Mutational analysis of a minibinder against a MarR family regulator

The target is a DNA-binding transcriptional regulator of the MarR family, or possibly one domain of it.

Target sequence: MDSAILRDEDLLKLEKQVCFGLAVASRSVISAYKPVLDPLGLTHPQYLVMLALWDLGPISARALSGHLHLDPGTLSPLVKRLETAGLVAKTKNPDDERAVIIQPTEKGAALRAEAVEVPREMMARLALTDKDVLELRGILDRIIAAGSNAPKS

Starting binder sequence: SSLFEKLSEKLEKLMEKYGDDGVEFLFYMYGAEDPKEMLKDKNIALEIYDILKSWASKNPDYKEAYELFKELYDEQFGGENQ

Structure prediction before any mutation:
């Protein structure tokens, strides 16, 4: 019998390991970020917002919400905290007063240079190589895309 | 029972009603298993407070949970300003 062929018992065991692993890994990763992000003055969700803004530049609140997979009611308070901290600015599109554009301030853009060390520190704490991170991203991108395409109506 | 137990009970009812669209997702965002973890760090607690305030302004089902969280925040971190 080919050892590469999974039996039903092994398939259910693998399913359990993956399901529990995802839940535990999510909490473990978020917990590990806290001491790394505290010197930057950011919570983990705030850090994700800043990462998106450094990559995407000026962006509508709606588009940012979509990229982060956060509803507007969750994103709005995160952006407000970052704005109060002087890290982001909100402006209204003069041609569409309901369109809100979000971008880093000069202070928020400067914070990017300090944040470069965060991924290195996280990879060290999680014992992940560059190759591991790239493979994990590939898998995560597929899972997220599948969840976003799930039937809603 | 304590304010903490009252909040936990209210959050459980909200999770039953809304599933992973609300409070369960909020726990996920902060790596929390219960409200005690949400209140351990003042900066995290402030952010959760603002999110609950935003949700409660749009959906009255969250109003009591927001008020209970606010009360616990004030009790634990107490001060002149929130």
């Amino acid at each position: 019998m080919d050892s590469a062929i999974l039996r039903d018992e092994d398939l259910l065991k693998l399913e359990k390991q993956v399901c529990f692993g995802l839940a535990v890994a999510s909490r473990s990763v978020i917990s590990a970020y806290k001491p790394v992000l505290d010197p930057l003055g950011l919570t983990h969700p705030q850090y994700l917002v800043m990462l998106a803004l450094w990559d995407l530049g000026p962006i509508s609140a709606r588009a940012l919400s979509g990229h982060l997979h956060l509803d507007p009611g969750t994103l709005s308070p995160l952006v407000k905290r970052l704005e109060t901290a002087g890290l982001v600015a909100k402006t209204k599109n003069p041609d569409d007063e309901r369109a809100v554009i979000i971008q880093p301030t000069e202070k928020g853009a400067a914070l990017r240079a300090e944040a470069v060390e965060v991924p290195r520190e996280m990879m060290a704490r999680l014992a992940l190589t560059d190759k591991d991170v790239l493979e994990l991203r590939g898998i995560l991108d597929r899972i997220i895309a599948a969840g976003s395409n799930a039937p809603k109506s | 029972s304590s304010l903490f137990e009252k909040l936990s009970e209210k959050l459980e009812k909200l999770m039953e009603k809304y599933g992973d669209d609300g409070v369960e997702f909020l726990f996920y965002m902060y790596g929390a298993e219960d409200p005690k973890e949400m209140l351990k760090d003042k900066n995290i607690a402030l952010e959760i407070y603002d999110i609950l305030k935003s949700w409660a302004s749009k959906n009255p089902d969250y109003k009591e949970a927001y008020e209970l969280f606010k009360e616990l925040y004030d009790e634990q971190f107490g001060g002149e300003n929130q």

All structures and outcomes here are computed predictions, and none has been tested by experiment.

Round 1. E47A truncates Glu47 in the binder's fourth helix, which hydrogen-bonds to target Thr43 and Gln46 and packs against both and Leu78. Checked in silico, the mutation looks like a downgrade. No reliable binding arrangement emerges, probably because a methyl group cannot accept the hydrogen bonds that anchor this helix.

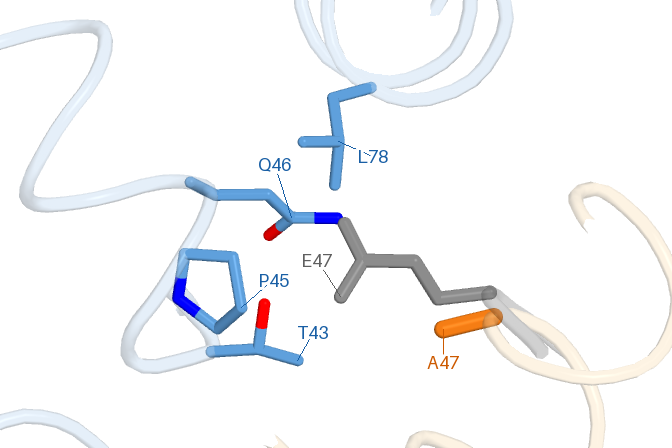
E47A beside target Thr43, Pro45, Gln46 and Leu78, with the old side chain gray, the new one orange and target residues blue. The close-ups each come from a single predicted structure, whose polar contacts are dashed; the description keeps to bonds found in a majority of the models.

Round 2. G31Y/D41S/I44T alters three binder residues. Loop residue Gly31 grazes target Arg27 and Ile30, Asp41 forms a salt bridge with Lys34 but lies near the like-charged Asp38, and Ile44 brushes Lys34 and Thr43. For this variant, binding probably deteriorates. Its placement is uncertain, and although removing the salt bridge may contribute, the three effects cannot be separated.

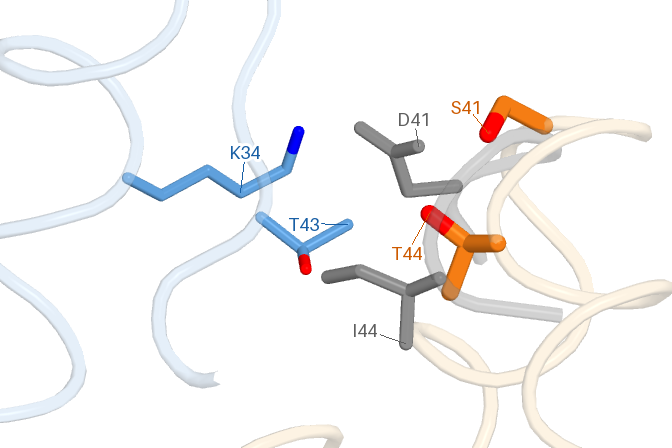
D41S and I44T with target Lys34 and Thr43.

Round 3. F25T/M29K/Y30F changes the binder's second helix, where Phe25 rests on target Leu70, and Met29 and Tyr30 on Pro45. Predicted affinity falls sharply relative to the best design so far, still the starting sequence. The complex is no longer modelled with confidence. A charged lysine may suit this nonpolar patch poorly, but any of the mutations could be responsible.

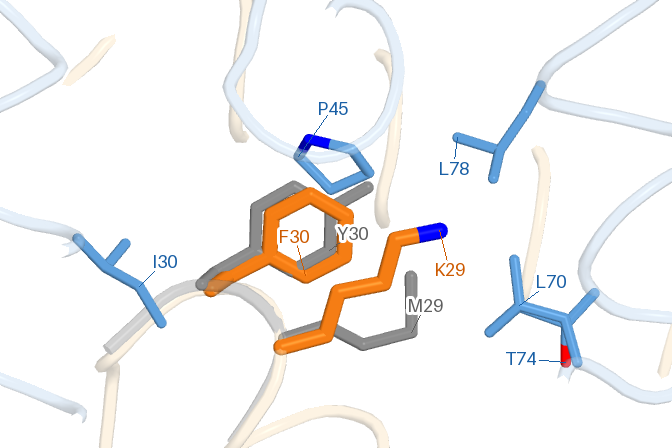
M29K and Y30F, laid onto the earlier design's pose, with target Ile30, Pro45, Leu70, Thr74 and Leu78.

Round 4. I51N replaces binder Ile51, which packs against target Pro77 from the fourth helix. In silico, this looks like a step backward. The variant finds no dependable pose, suggesting that the proline ring is better covered by a hydrocarbon side chain than by a polar amide.

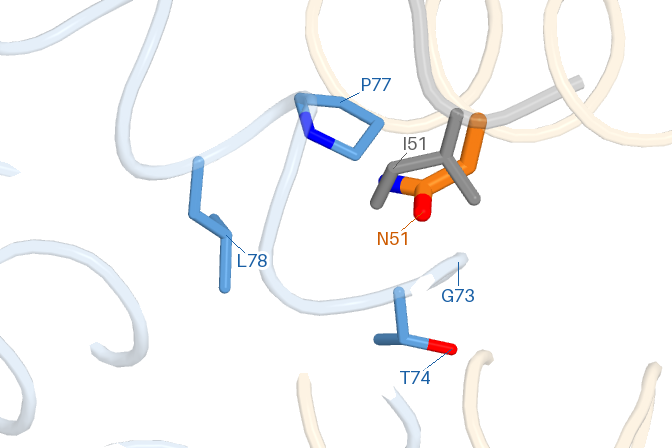
I51N with target Gly73, Thr74, Pro77 and Leu78.

Round 5. I44D puts a carboxylate in place of binder Ile44, which makes only glancing contact with target Lys34 and Thr43. Binding probably improves greatly, and the variant becomes the best design so far. Asp44 forms a salt bridge with Lys34, while binder Glu47 gains another with target Arg81. The gain plausibly comes from exchanging an underused hydrophobic group for a charge that complements its neighbour.

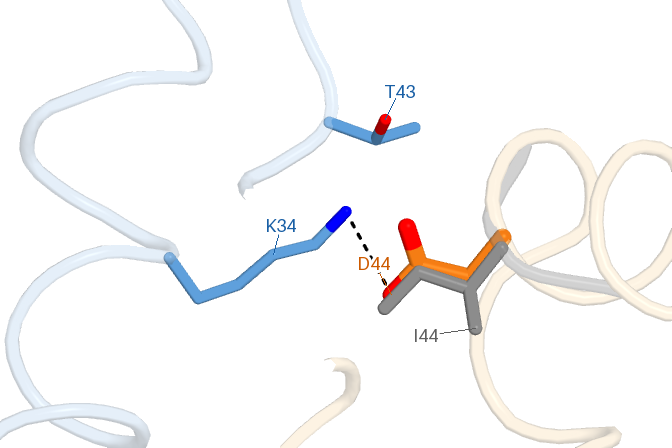
I44D with target Lys34 and Thr43.

Round 6. W55K replaces binder Trp55, which lies against target Gly73 and hydrogen-bonds to Thr74. Computed affinity drops far below that of the best design so far. Yet Lys55 retains a hydrogen bond to Thr74 and adds a salt bridge with target Asp71. Binder Ile51 also gains contact with Thr74, and Met29 trades target Leu48 for Pro45. The likely cost is the loss of the broad, rigid indole over Gly73, for which an ion pair on a flexible chain seems poor compensation.

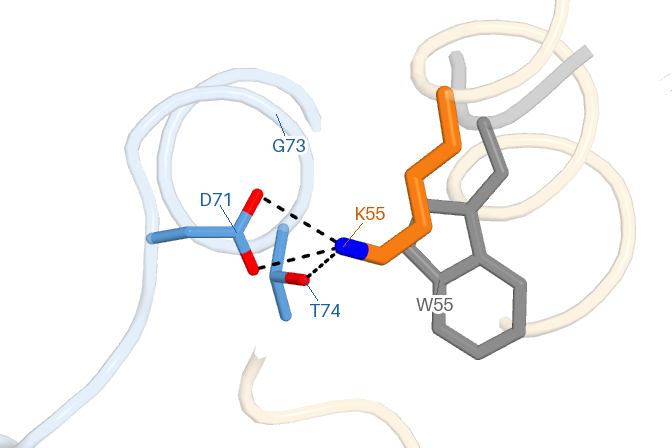
W55K with target Asp71, Gly73 and Thr74.

Round 7. E47L revisits binder Glu47, now bridging to target Arg81 as well as engaging Thr43, Gln46 and Leu78. The computational check points to a large downgrade, with no credible docking arrangement. Leucine supplies bulk but neither charge nor hydrogen bonds, so nonpolar packing alone appears insufficient here.

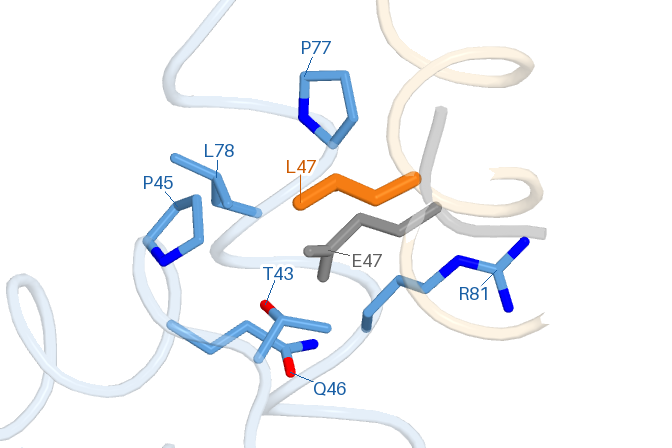
E47L with target Thr43, Pro45, Gln46, Pro77, Leu78 and Arg81.

Round 8. E47D shortens the same glutamate, with the same target partners, by one methylene group. Binding probably improves, and the mutation is carried forward alongside I44D. Asp47 keeps the hydrogen bonds to Thr43 and Gln46 and the packing on Leu78, but gives up Arg81. Binder Ile51 gains contacts with target Thr74 and Leu78, while Met29 shifts from target His44 to Pro45. The shorter acid may let the helix seat more closely, and its hydrogen bonds seem to matter more than the salt bridge.

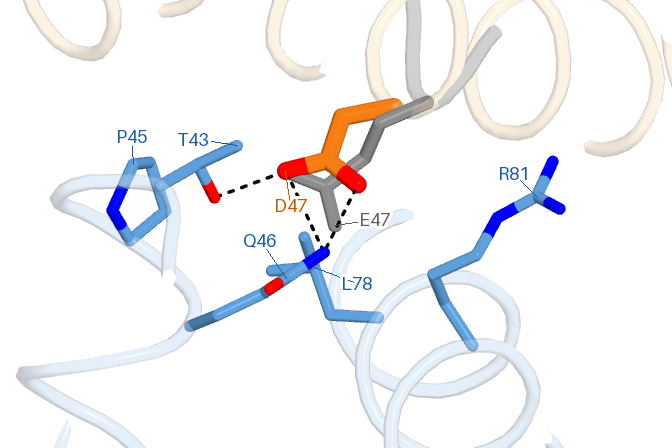
E47D with target Thr43, Pro45, Gln46, Leu78 and Arg81.

Round 9. G31H adds a side chain to binder Gly31, a loop residue that just reaches target Ile30. Predicted affinity roughly matches the best design so far, and the mutation is not kept. His31 packs against and hydrogen-bonds to target Ser31, binder Tyr28 engages target Ser26 and Ile30, and Met29 regains target His44. The contacts do not explain why these additions bring no benefit.

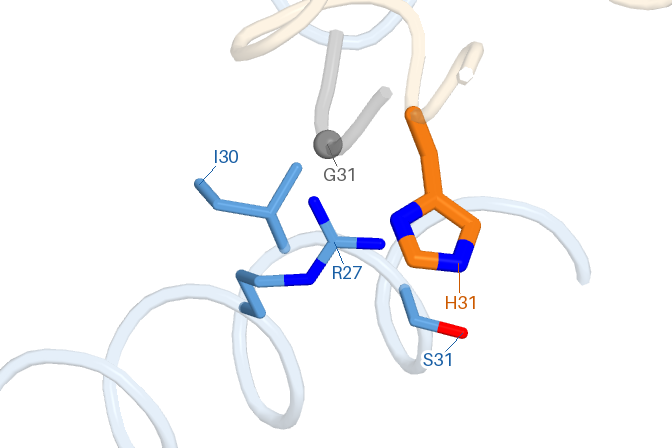
G31H with target Arg27, Ile30 and Ser31.

Round 10. M29D replaces binder Met29, which packs across target Pro45, Leu70 and Thr74. Assessed in silico, it looks like a downgrade. Asp29 only skims target Ile30, His44 and Pro45, although binder Tyr30 gains a backbone hydrogen bond to Lys34. A short, charged side chain presumably cannot fill the largely nonpolar space that methionine occupies.

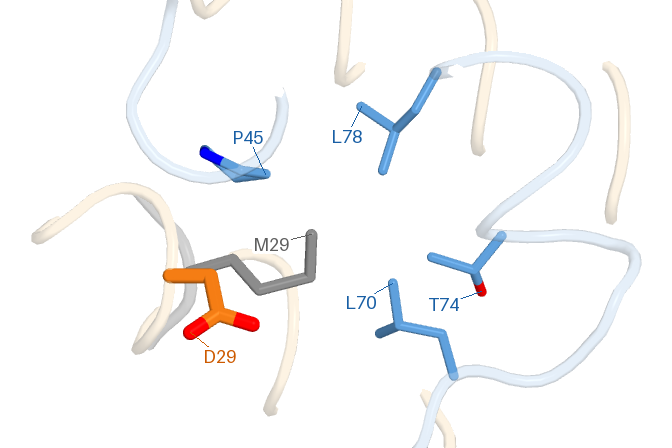
M29D with target Pro45, Leu70, Thr74 and Leu78.

Round 11. Y28K changes binder Tyr28, a second-helix residue in faint contact with target Ser26 and Ile30. Binding probably persists about unchanged, and Tyr28 stays for the next round. Lys28 merely grazes Ile30, consistent with a peripheral position that contributes little with either side chain.

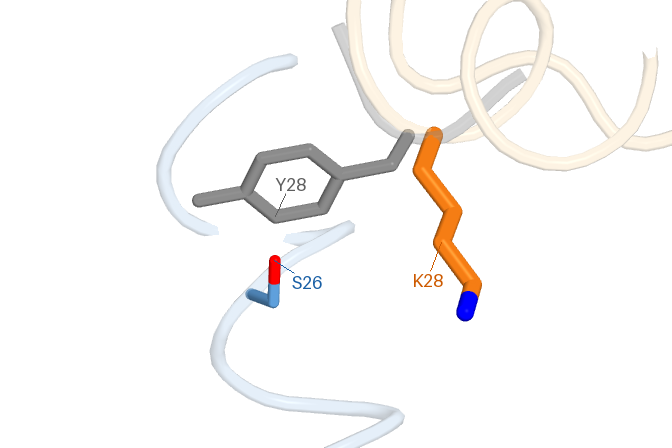
Y28K with target Ser26.

Round 12. F25V/L46R/I51N alters binder Phe25, which rests on target Leu70, Leu46, which rests on Arg81, and Ile51, which covers Thr74, Pro77 and Leu78. Modelled affinity decreases steeply, and no trustworthy pose remains. I51N is already unfavorable alone in round 4, and Arg46 could repel Arg81, but the individual shares are unknown.

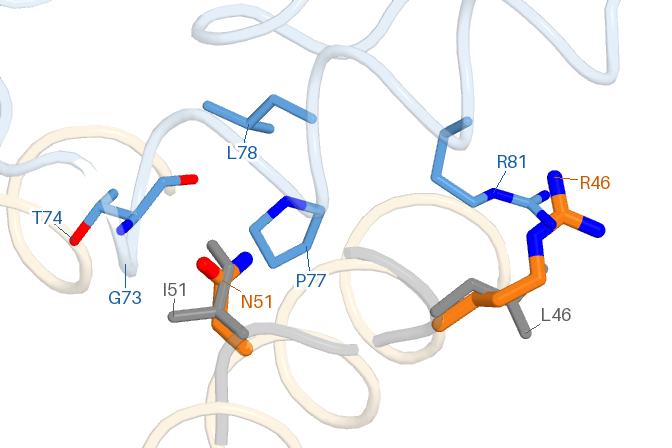
I51N and L46R with target Gly73, Thr74, Pro77, Leu78 and Arg81.

Round 13. D47K reverses the charge of binder Asp47, the hydrogen-bond partner of target Thr43 and Gln46, which also touches Leu78. In silico, this is a severe downgrade, leaving the binder without a well-defined placement. Lysine cannot accept those hydrogen bonds and would bring positive charge near target Arg81. Together with the alanine and leucine results, this suggests that the site needs a carboxylate.

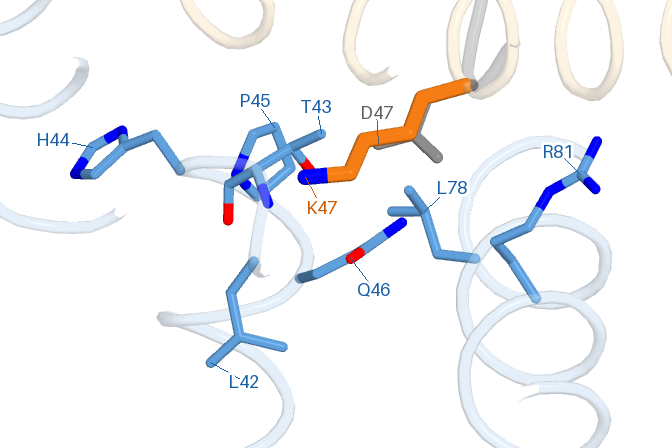
D47K, laid onto the earlier design's pose, with target Leu42, Thr43, His44, Pro45, Gln46, Leu78 and Arg81.

Round 14. F25Q exchanges the ring of binder Phe25, packed on target Leu70, for an amide. Binding probably improves, making this the best design so far. Gln25 hydrogen-bonds to the backbone of target His69. That loop seems to offer more to a polar group long enough to reach its main chain than to an aromatic ring on its surface.

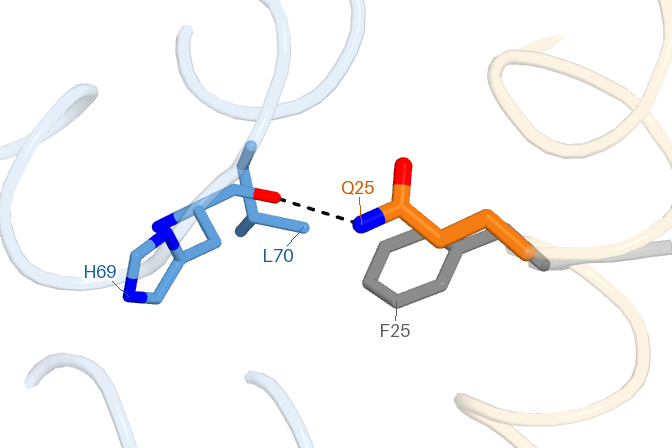
F25Q with target His69 and Leu70.

Round 15. Q25N/M29G/D47E shortens the binder's link to target His69, removes the side chain covering Pro45, Leu70 and Thr74, and lengthens the acid at Thr43 and Gln46. Predicted affinity declines heavily, and the binding geometry becomes uncertain. Rounds 8 and 10 make the mutations at positions 47 and 29 plausible causes, and asparagine may fall short of His69, but this variant isolates none of them.

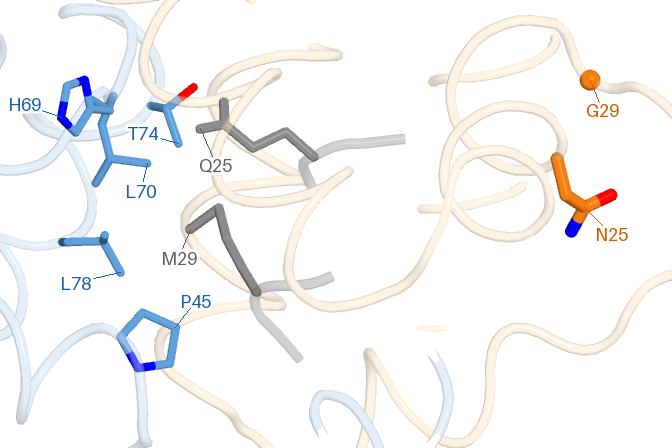
M29G and Q25N, laid onto the earlier design's pose, with target Pro45, His69, Leu70, Thr74 and Leu78.

Round 16. Y28K/D34N/K58S changes binder Tyr28, which brushes target Ile30, together with Asp34 in a loop and Lys58 in the fourth helix, neither of which contacts the target consistently. The computational check indicates an upgrade, and all three mutations are carried forward. Lys28 still only skims Ile30, while Asn34 and Ser58 find no lasting partner, so the contacts leave the gain unexplained. Y28K alone is neutral in the earlier background of round 11, and no single mutation can be credited.

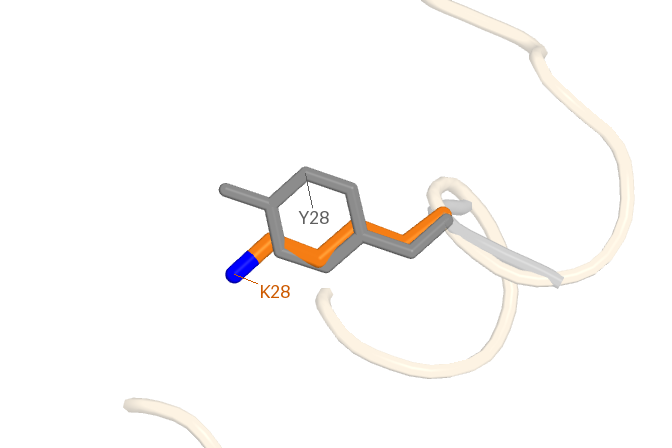
Y28K, with no target residue close enough to be drawn.

Round 17. E24K reverses the charge of binder Glu24, which sits in the second helix without a stable target contact. Binding probably stays much the same, and the mutation is not retained. Lys24 also finds no partner, which may explain the indifference to charge.

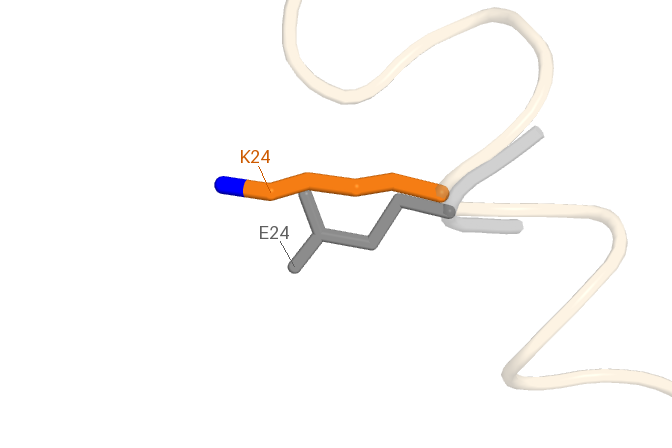
E24K, with no target residue close enough to be drawn.

Round 18. K36R substitutes one basic residue for another at binder Lys36, in the third helix and without persistent target contact. Predicted affinity is about level with the best design so far, so the lysine remains. Arg36 likewise does not engage the target, as expected of a conservative change outside the interface.

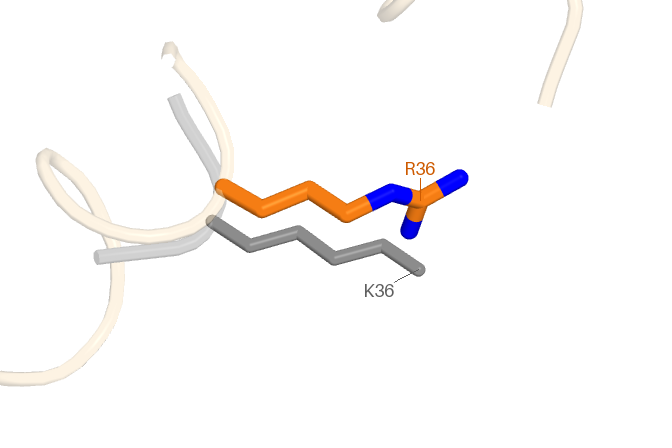
K36R, with no target residue close enough to be drawn.

The best design overall is that of round 16, carrying F25Q/Y28K/D34N/I44D/E47D/K58S. Its interface is modelled with confidence, and it is predicted to bind far better than the starting design.

Final binder sequence: SSLFEKLSEKLEKLMEKYGDDGVEQLFKMYGAENPKEMLKDKNDALDIYDILKSWASSNPDYKEAYELFKELYDEQFGGENQ

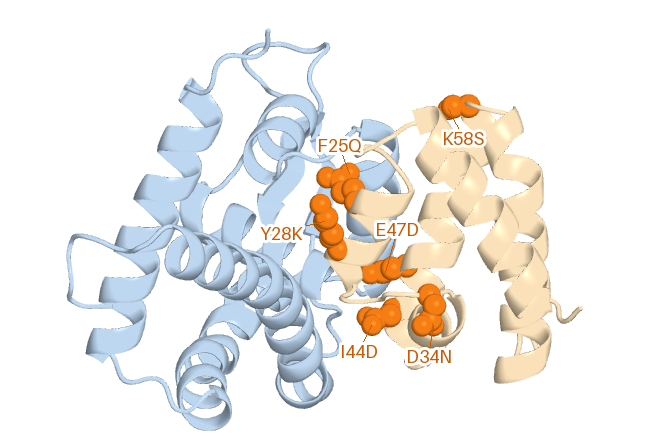
The final complex, with the target pale blue, the binder pale orange and side chains that differ from the start as orange spheres.

For this target, the predictions favor acidic residues along the binder's fourth helix. Position 47 is best served by aspartate, which hydrogen-bonds to target Thr43 and Gln46, with glutamate the next choice. Position 44 favors aspartate opposite target Lys34. Binder Asp50 pairs with target Arg81 and loop residue Glu33 with Arg27, although neither is tested by mutation.

Beside these charges, the models favor nonpolar coverage: binder Ile51 on target Thr74 and Pro77, Met29 across Pro45, Leu70 and Thr74, and the large ring of Trp55 hydrogen-bonded to Thr74. At position 25 they prefer glutamine, which reaches the backbone of target His69. Binder Tyr30 on Pro45, Leu46 on Arg81 and Ser54 bonded to the Gly73 backbone complete the interface, but their separate contributions are unknown, as is the cost of binder Asp41 lying near target Asp38.

The predictions argue against nonpolar or basic side chains at binder position 47, a short acid at 29, a polar amide at 51 and lysine at 55. The single mutations tried at positions 24, 28, 31 and 36 make little predicted difference, and a new salt bridge or hydrogen bond is not favored when it comes at the expense of the central packing.